Side-chain preferences of a minibinder against a YgjP-like metallopeptidase

A tryptophan on a helix, lying beside a methionine and ringed by arginines, marked the site chosen on the target, a YgjP-like metallopeptidase domain-containing protein from Actinomycetes. Variants of an 88-residue minibinder were ranked against it. All structures and binding outcomes described here came from computation, and none was measured.

Target sequence: MSTEDVEVRRSARRRRTVSARREGGRVVVLIPASMSRTEERLWVDRMLRRLAAGEKRRRPSDEDLRARAAALSDRYLGGHARPQSIRWVSNQRSRWGSCTPSDGSIRLSDRLRGMPNYVVDYVILHELAHLLVGGHGRDFWTLLRSYPKLERARGFLDGVALAQGLDIDDESDDDGADAAADGDSPAP

Starting binder sequence: SDDLNISIDLTPPHRRDRRGGYVLRLRLDFLRPGRPVRRSTATSEPVPTRADAERLIDRALDNLSRYSAAELELWGAAGALAFLFELQ

Folding the sequences together gives this model.
């Protein structure tokens, strides 16, 4: 019933194409000017239902991160990694996550929001492991070995960084997730 | 903010050719501030009925709603049709 943040635009130049995008927190749906009102309602309902549901799944809160970190620690790290805080941040350009072991705080780049769960889980696990082991030596990777999607998650992040033109510098900022494969020492 | 424009074109079979099928064309436009629009296009295999085509549209939209623009930019429209649901 309620379709709160949708705008429908009709275009005479369109024959069959329906387009949708988010614009300032609302959904804009572009349809052929000749489309019937019945078909318009079907397309609008289809777009809203899928995009709204996807938006909720792709925008986890800090509280969601906390619960997920606890579950991942229990499943893969024996329950031994317990952060004091974990939250989304917007000020990290060259790394996906960071951990300050002395106060137990973990920060995840908000660029991860909306990525597949296995990728976000990998970054969370990576930062949780820093609560237990410093650096990226053998002990660190031994902790993460049980995560079955480790290599897939790392490959995904490498691909995203390349496609977005990000400076791929795994070792320079924070022993970031991408540096994990080859990290022998922390980088400044 | 970076945005994704999703365009769906469902081409019905020719009205006098019942042997044809519906073809879904998916286009993704990656809207990046200060940069040119990047476009990716993919076309489905023909499907025989309107009900099949509607299911294909719904699956494609569900896949697209699960992943960020960054992920979709990596895999393109072809990935959205095949990779995102097939490999999940």

Each candidate carried one replacement in the binder and was compared with the template, meaning the best design up to that point.

Leu10→Ser, in the binder's first strand, came out behind in the prediction. Leucine had only grazed target Arg16, and the serine candidate could not be placed reliably on the target. So faint a contact explains little, though the leucine may have supported the binder's own fold.

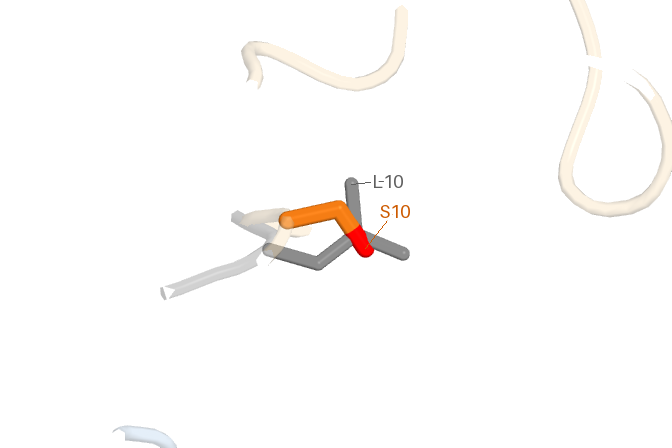
Leu10→Ser laid onto the template's pose, with the old side chain gray and the new one orange; target residues, blue in the close-ups, are too distant to appear here. In every panel, a dashed line is a polar contact in that particular model; the discussion ignores those that don't recur across predictions.

Leu61→Val, in the first helix, was inferior by the score. Leucine had rested against target Arg46, Met47 and Arg50, whereas valine gave no dependable binding pose. The shorter side chain probably could not reach the nonpolar surface formed by the methionine and the arginine stems, and valine also suits helices less well.

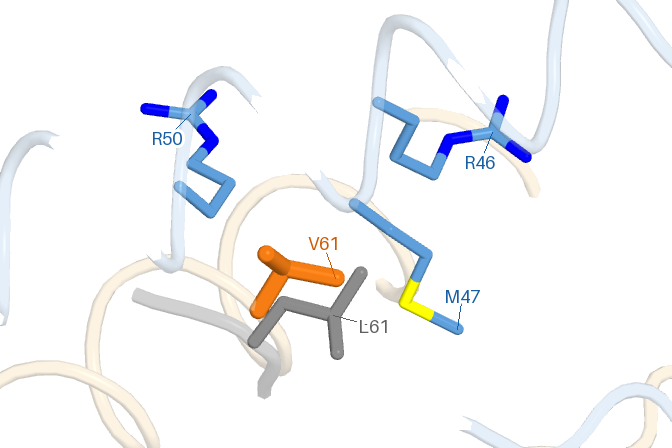
Leu61→Val on the template's pose, with target Arg46, Met47 and Arg50.

The predicted effect of Asp62→Pro was negative. Aspartate had made only slight contact with target Arg50, and the candidate's placement was uncertain. Proline lacks a backbone amide hydrogen, so it may have distorted the first helix right next to binder Leu61.

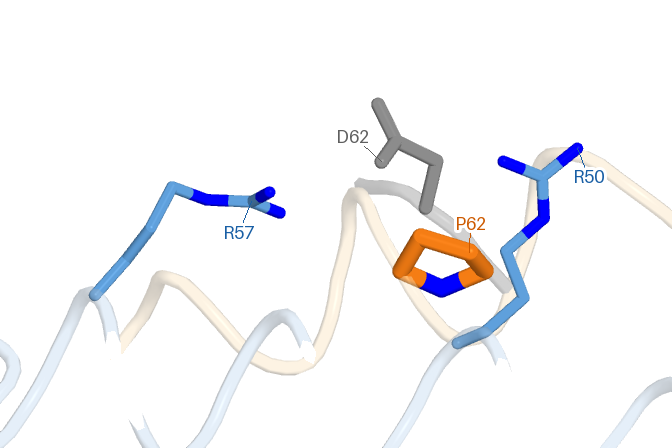
Asp62→Pro on the template's pose, with target Arg50 and Arg57.

Ile6→Tyr, in the first strand, fell behind in the prediction. Isoleucine had formed a backbone hydrogen bond with target Ala20, part of a pairing between binder and target strands. No trustworthy pose emerged with tyrosine, whose ring may have been too bulky to let the strands meet.

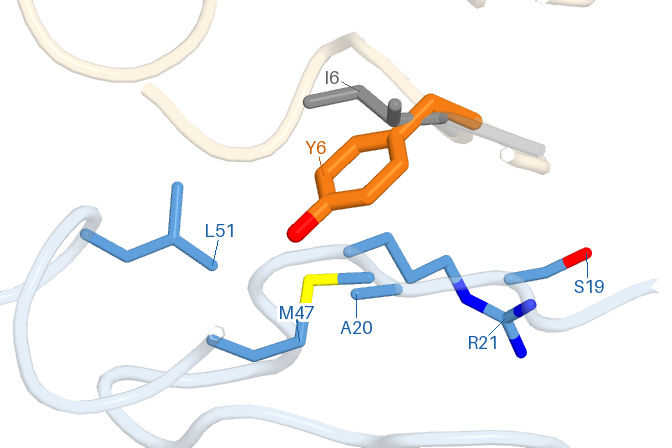
Ile6→Tyr on the template's pose, with target Ser19, Ala20, Arg21, Met47 and Leu51.

Ile6→Thr was also inferior by the score, with no reliable pose in which to look for the bond to target Ala20. Threonine keeps isoleucine's branching but is smaller and polar. Together, the two replacements suggested a need for a medium-sized aliphatic side chain here.

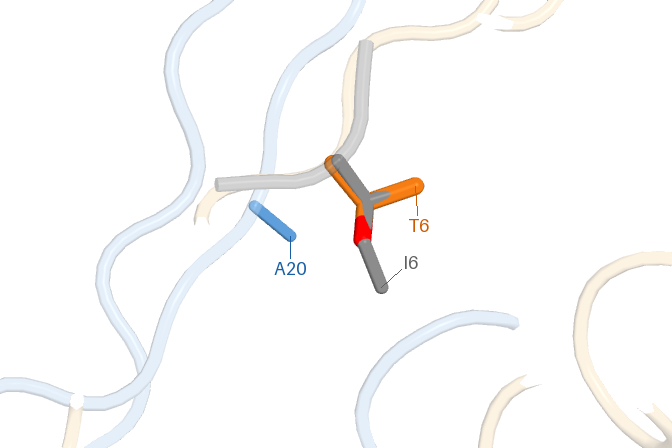
Ile6→Thr on the template's pose, with target Ala20.

Asn5→Arg had a negative predicted effect. Asparagine, on the same strand, had lain against target Arg21, and the arginine candidate found no convincing position. Repulsion between the two arginines was a plausible cause.

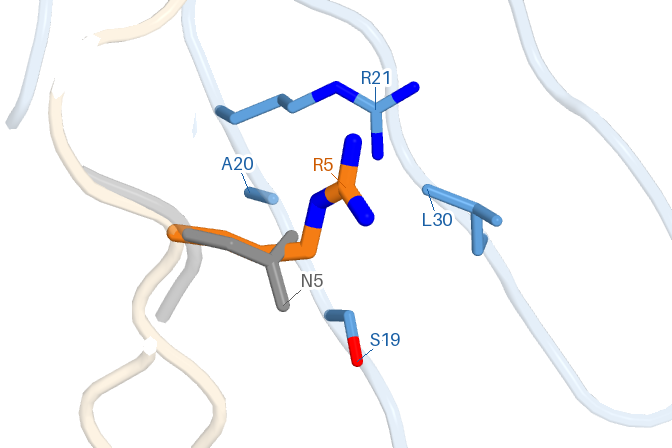
Asn5→Arg on the template's pose, with target Ser19, Ala20, Arg21 and Leu30.

With Ile8→Lys, the candidate came out behind in the prediction. Isoleucine had both hydrogen-bonded to target Val18, backbone to backbone, and nestled against target Trp43 and Met47. Lysine left the complex poorly defined, likely because a charge is costly to bury against those hydrophobic residues.

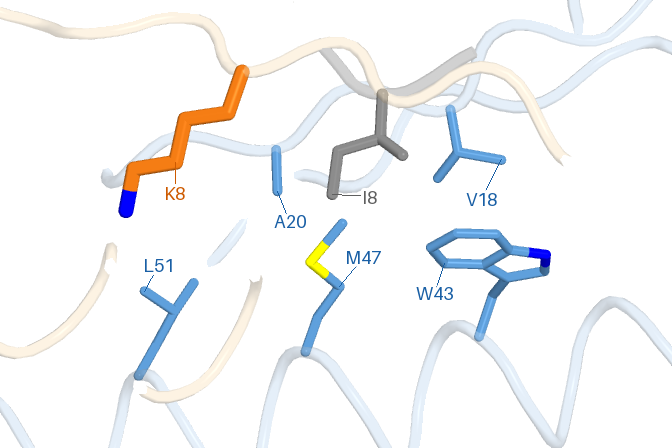
Ile8→Lys on the template's pose, with target Val18, Ala20, Trp43, Met47 and Leu51.

Leu74→Tyr, in the second helix, was about level by the score. Both side chains merely brushed target Val160, so the ring appeared to be tolerated without adding anything. The starting design remained the template.

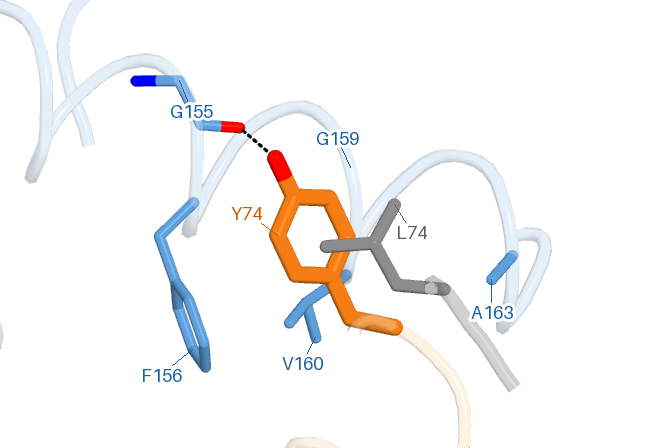
Leu74→Tyr with target Gly155, Phe156, Gly159, Val160 and Ala163.

Arg66→Gln, at the end of the first helix, came out ahead in the prediction and was carried forward. Glutamine leaned on target Arg57 as arginine had, presumably without the repulsion between like charges. The binder also shifted: its Tyr67 moved from target Pro116 to Gly114, its Trp75 met target Met115, and its Ala78 met target Gly159. These new contacts may have contributed.

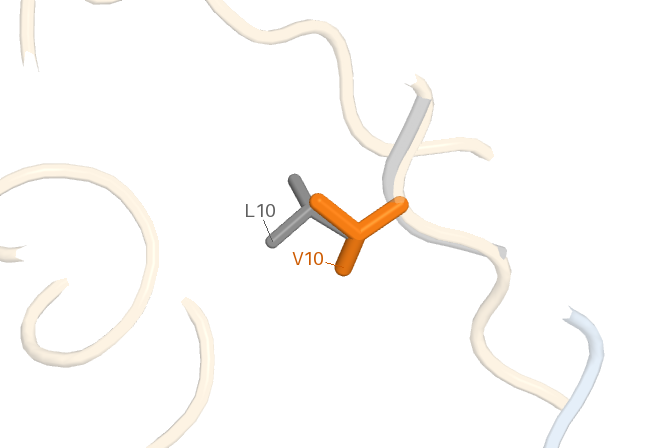
Arg66→Gln, with the old binder laid onto the new pose, beside target Arg57 and Gly114.

Phe83→Glu, in the third helix, was superior by the score and joined Gln66 in the template. Phenylalanine had packed against target Phe156, while glutamate lightly touched target Asn117, Tyr118 and Lys149. As the pose moved, binder Asp58 gained a backbone hydrogen bond to target Arg50, and binder Ser65, Tyr67 and Ala78 lost their packing with target Arg50, Gly114 and Gly159, respectively. Attraction between the new acid and a basic target surface may have outweighed those losses.

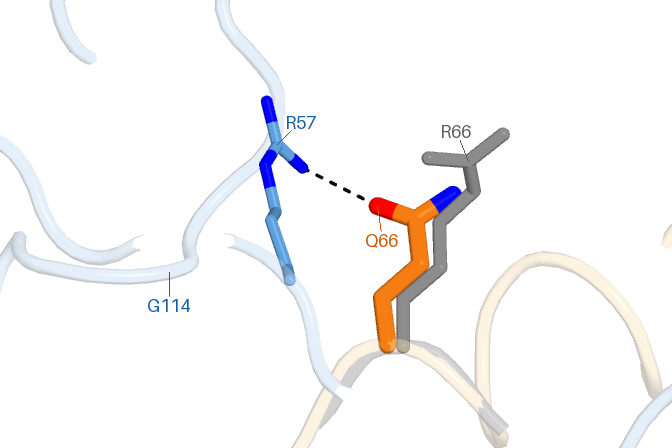
Phe83→Glu, with the old binder laid onto the new pose, beside target Asn117, Tyr118 and Lys149.

For Glu83→Ser the predicted effect was negative, so glutamate stayed. Serine settled against target Phe156 in a shifted pose. Binder Tyr67 gained packing and a hydrogen bond with target Gly114, and binder Glu86 reached target Tyr118. Both neutral residues tried at position 83 thus contacted the target's phenylalanine yet trailed glutamate, which suggested that charge mattered more than the added contacts.

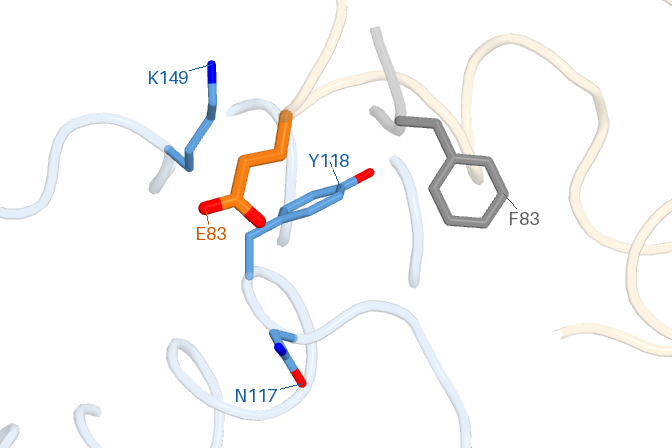
Glu83→Ser with target Pro116, Asn117, Tyr118, Lys149 and Phe156.

Gln88→Glu, at the binder's C-terminus, left the prediction essentially unchanged and was not kept. Glutamine had skimmed target Arg152, and glutamate skimmed both that residue and target Pro148. The chain end was perhaps too loosely engaged for an extra charge to count.

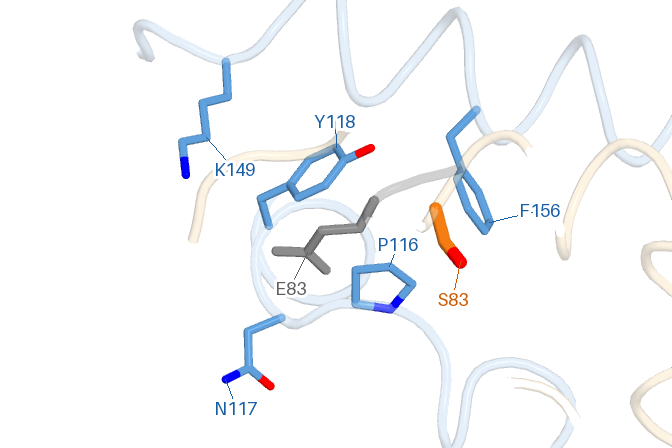
Gln88→Glu with target Pro148 and Arg152.

Ala80→Leu, in the third helix, proved inferior by the score. Alanine had just reached target Pro116, but leucine held no consistent contact with the target. Elsewhere, binder Asp2 gained contact with target Arg22, and binder Asp58 lost its backbone hydrogen bond to target Arg50. The contacts gave no clear cause, although the larger side chain might have crowded the binder's own helices.

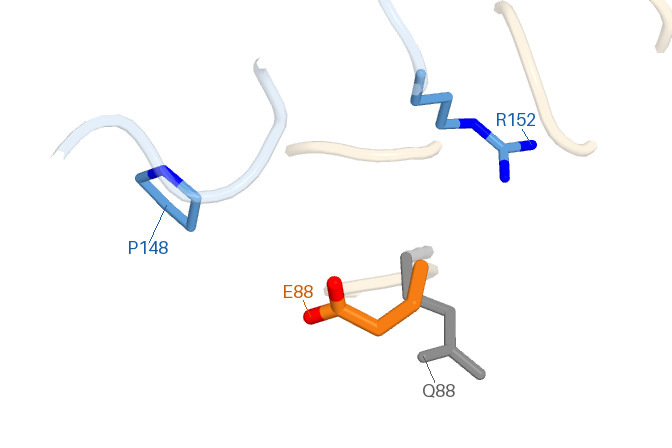
Ala80→Leu, with the old binder laid onto the new pose and no target residue near enough to draw.

Gln66→Lys came out behind in the prediction. In this template, glutamine had lightly contacted target Lys56, Arg57 and Arg58, and lysine made similarly faint contacts with target Gly54, Arg57 and Gly114. Binder Tyr67 gained packing with target Gly114 and Met115, and binder Glu83 a hydrogen bond to target Tyr118, while binder Asp58 lost its backbone bond to target Arg50. With both arginine and lysine below glutamine, positive charge seemed unwelcome beside this basic target loop.

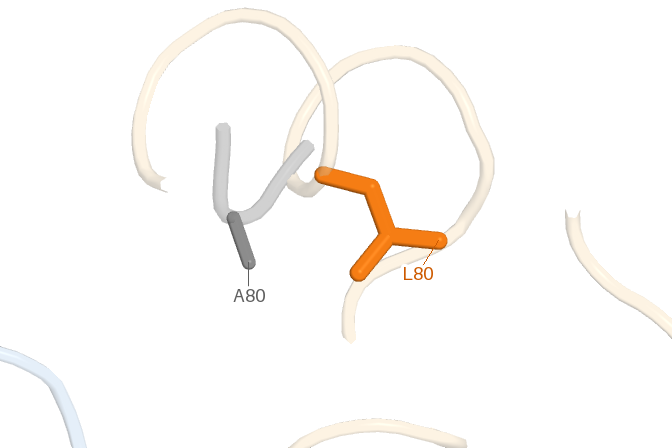
Gln66→Lys with target Lys56, Arg57 and Arg58.

Leu87→Pro, in the binder's tail, had a large positive predicted effect and entered the template. Leucine had made a backbone hydrogen bond to target Lys149, whereas proline only grazed target Asn117. Binder Asp2, Ser65 and Tyr67 picked up packing with target Arg22, Arg50 and Gly114, respectively, and the backbone bond from binder Asp58 to target Arg50 disappeared. Proline's own contact did not account for so large a gain, but it may have stiffened the tail in a way that helped the rest of the binder seat itself.

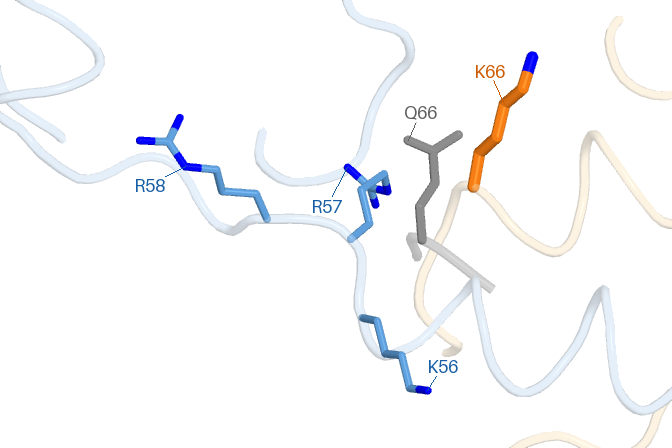
Leu87→Pro, with the old binder laid onto the new pose and no target residue near enough to draw.

Asp58→Pro, within the first helix, came out far behind in the prediction. Aspartate had formed salt bridges with target Arg46 and Arg50, and proline kept only a marginal contact with the latter. The pose shifted, costing binder Asp2 its contact with target Arg22, binder Ser7 its hydrogen bond to target Ser19, and binder Ile8 its packing against target Trp43. Losing the charge and bending the helix could both have contributed, and this candidate could not separate the two.

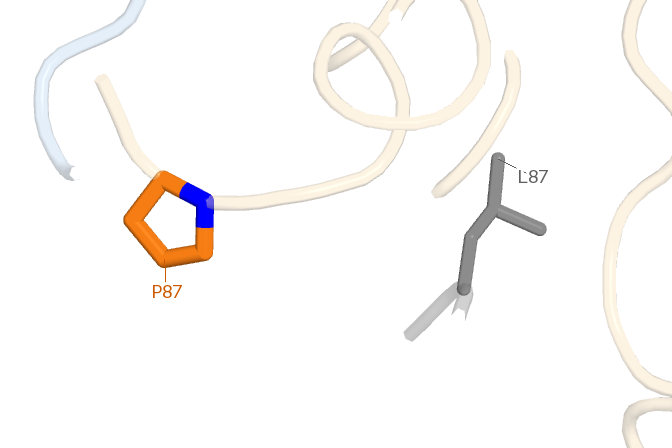
Asp58→Pro with target Arg46 and Arg50.

The best design overall combined Arg66→Gln, Phe83→Glu and Leu87→Pro. It was far superior to the start by the score, and its interface was predicted with confidence.

Final binder sequence: SDDLNISIDLTPPHRRDRRGGYVLRLRLDFLRPGRPVRRSTATSEPVPTRADAERLIDRALDNLSQYSAAELELWGAAGALAELFEPQ

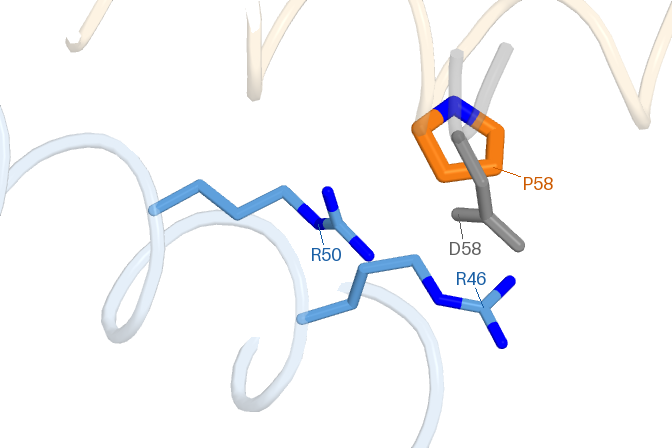

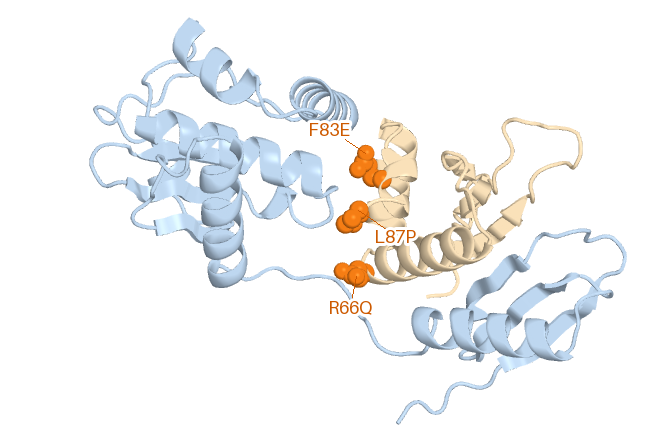

The whole final complex, with the target pale blue, the binder pale orange and the side chains that differ from the start as orange spheres.

The predictions favored a binder strand paired with the target's Val18 to Ala20 stretch, with binder Ile6 against target Leu51 and binder Ile8 against target Trp43. Beside it, the first helix offered hydrophobic Ile57 and Leu61 to the patch around target Trp43 and Met47. Charges framed that patch in the final model: binder Glu54, Asp58 and Asp62 formed salt bridges with target Arg46 or Arg50, and binder Arg50 with target Glu39. On the strand, binder Asp9 paired with target Arg16.

Farther along the binder, the predictions favored neutral glutamine at 66 beside the target's basic loop, a small residue at 80, proline at 87, and glutamate at 83, which in the final model bridged to target Lys149 and Arg152. Binder Leu74 and Trp75 covered nonpolar surface around target Phe156 and Met115. The changes to avoid, by these predictions, were positive charge at binder positions 5, 8 or 66, an aromatic or polar residue at 6, smaller side chains in place of the leucines at 10 and 61, and proline within the first helix.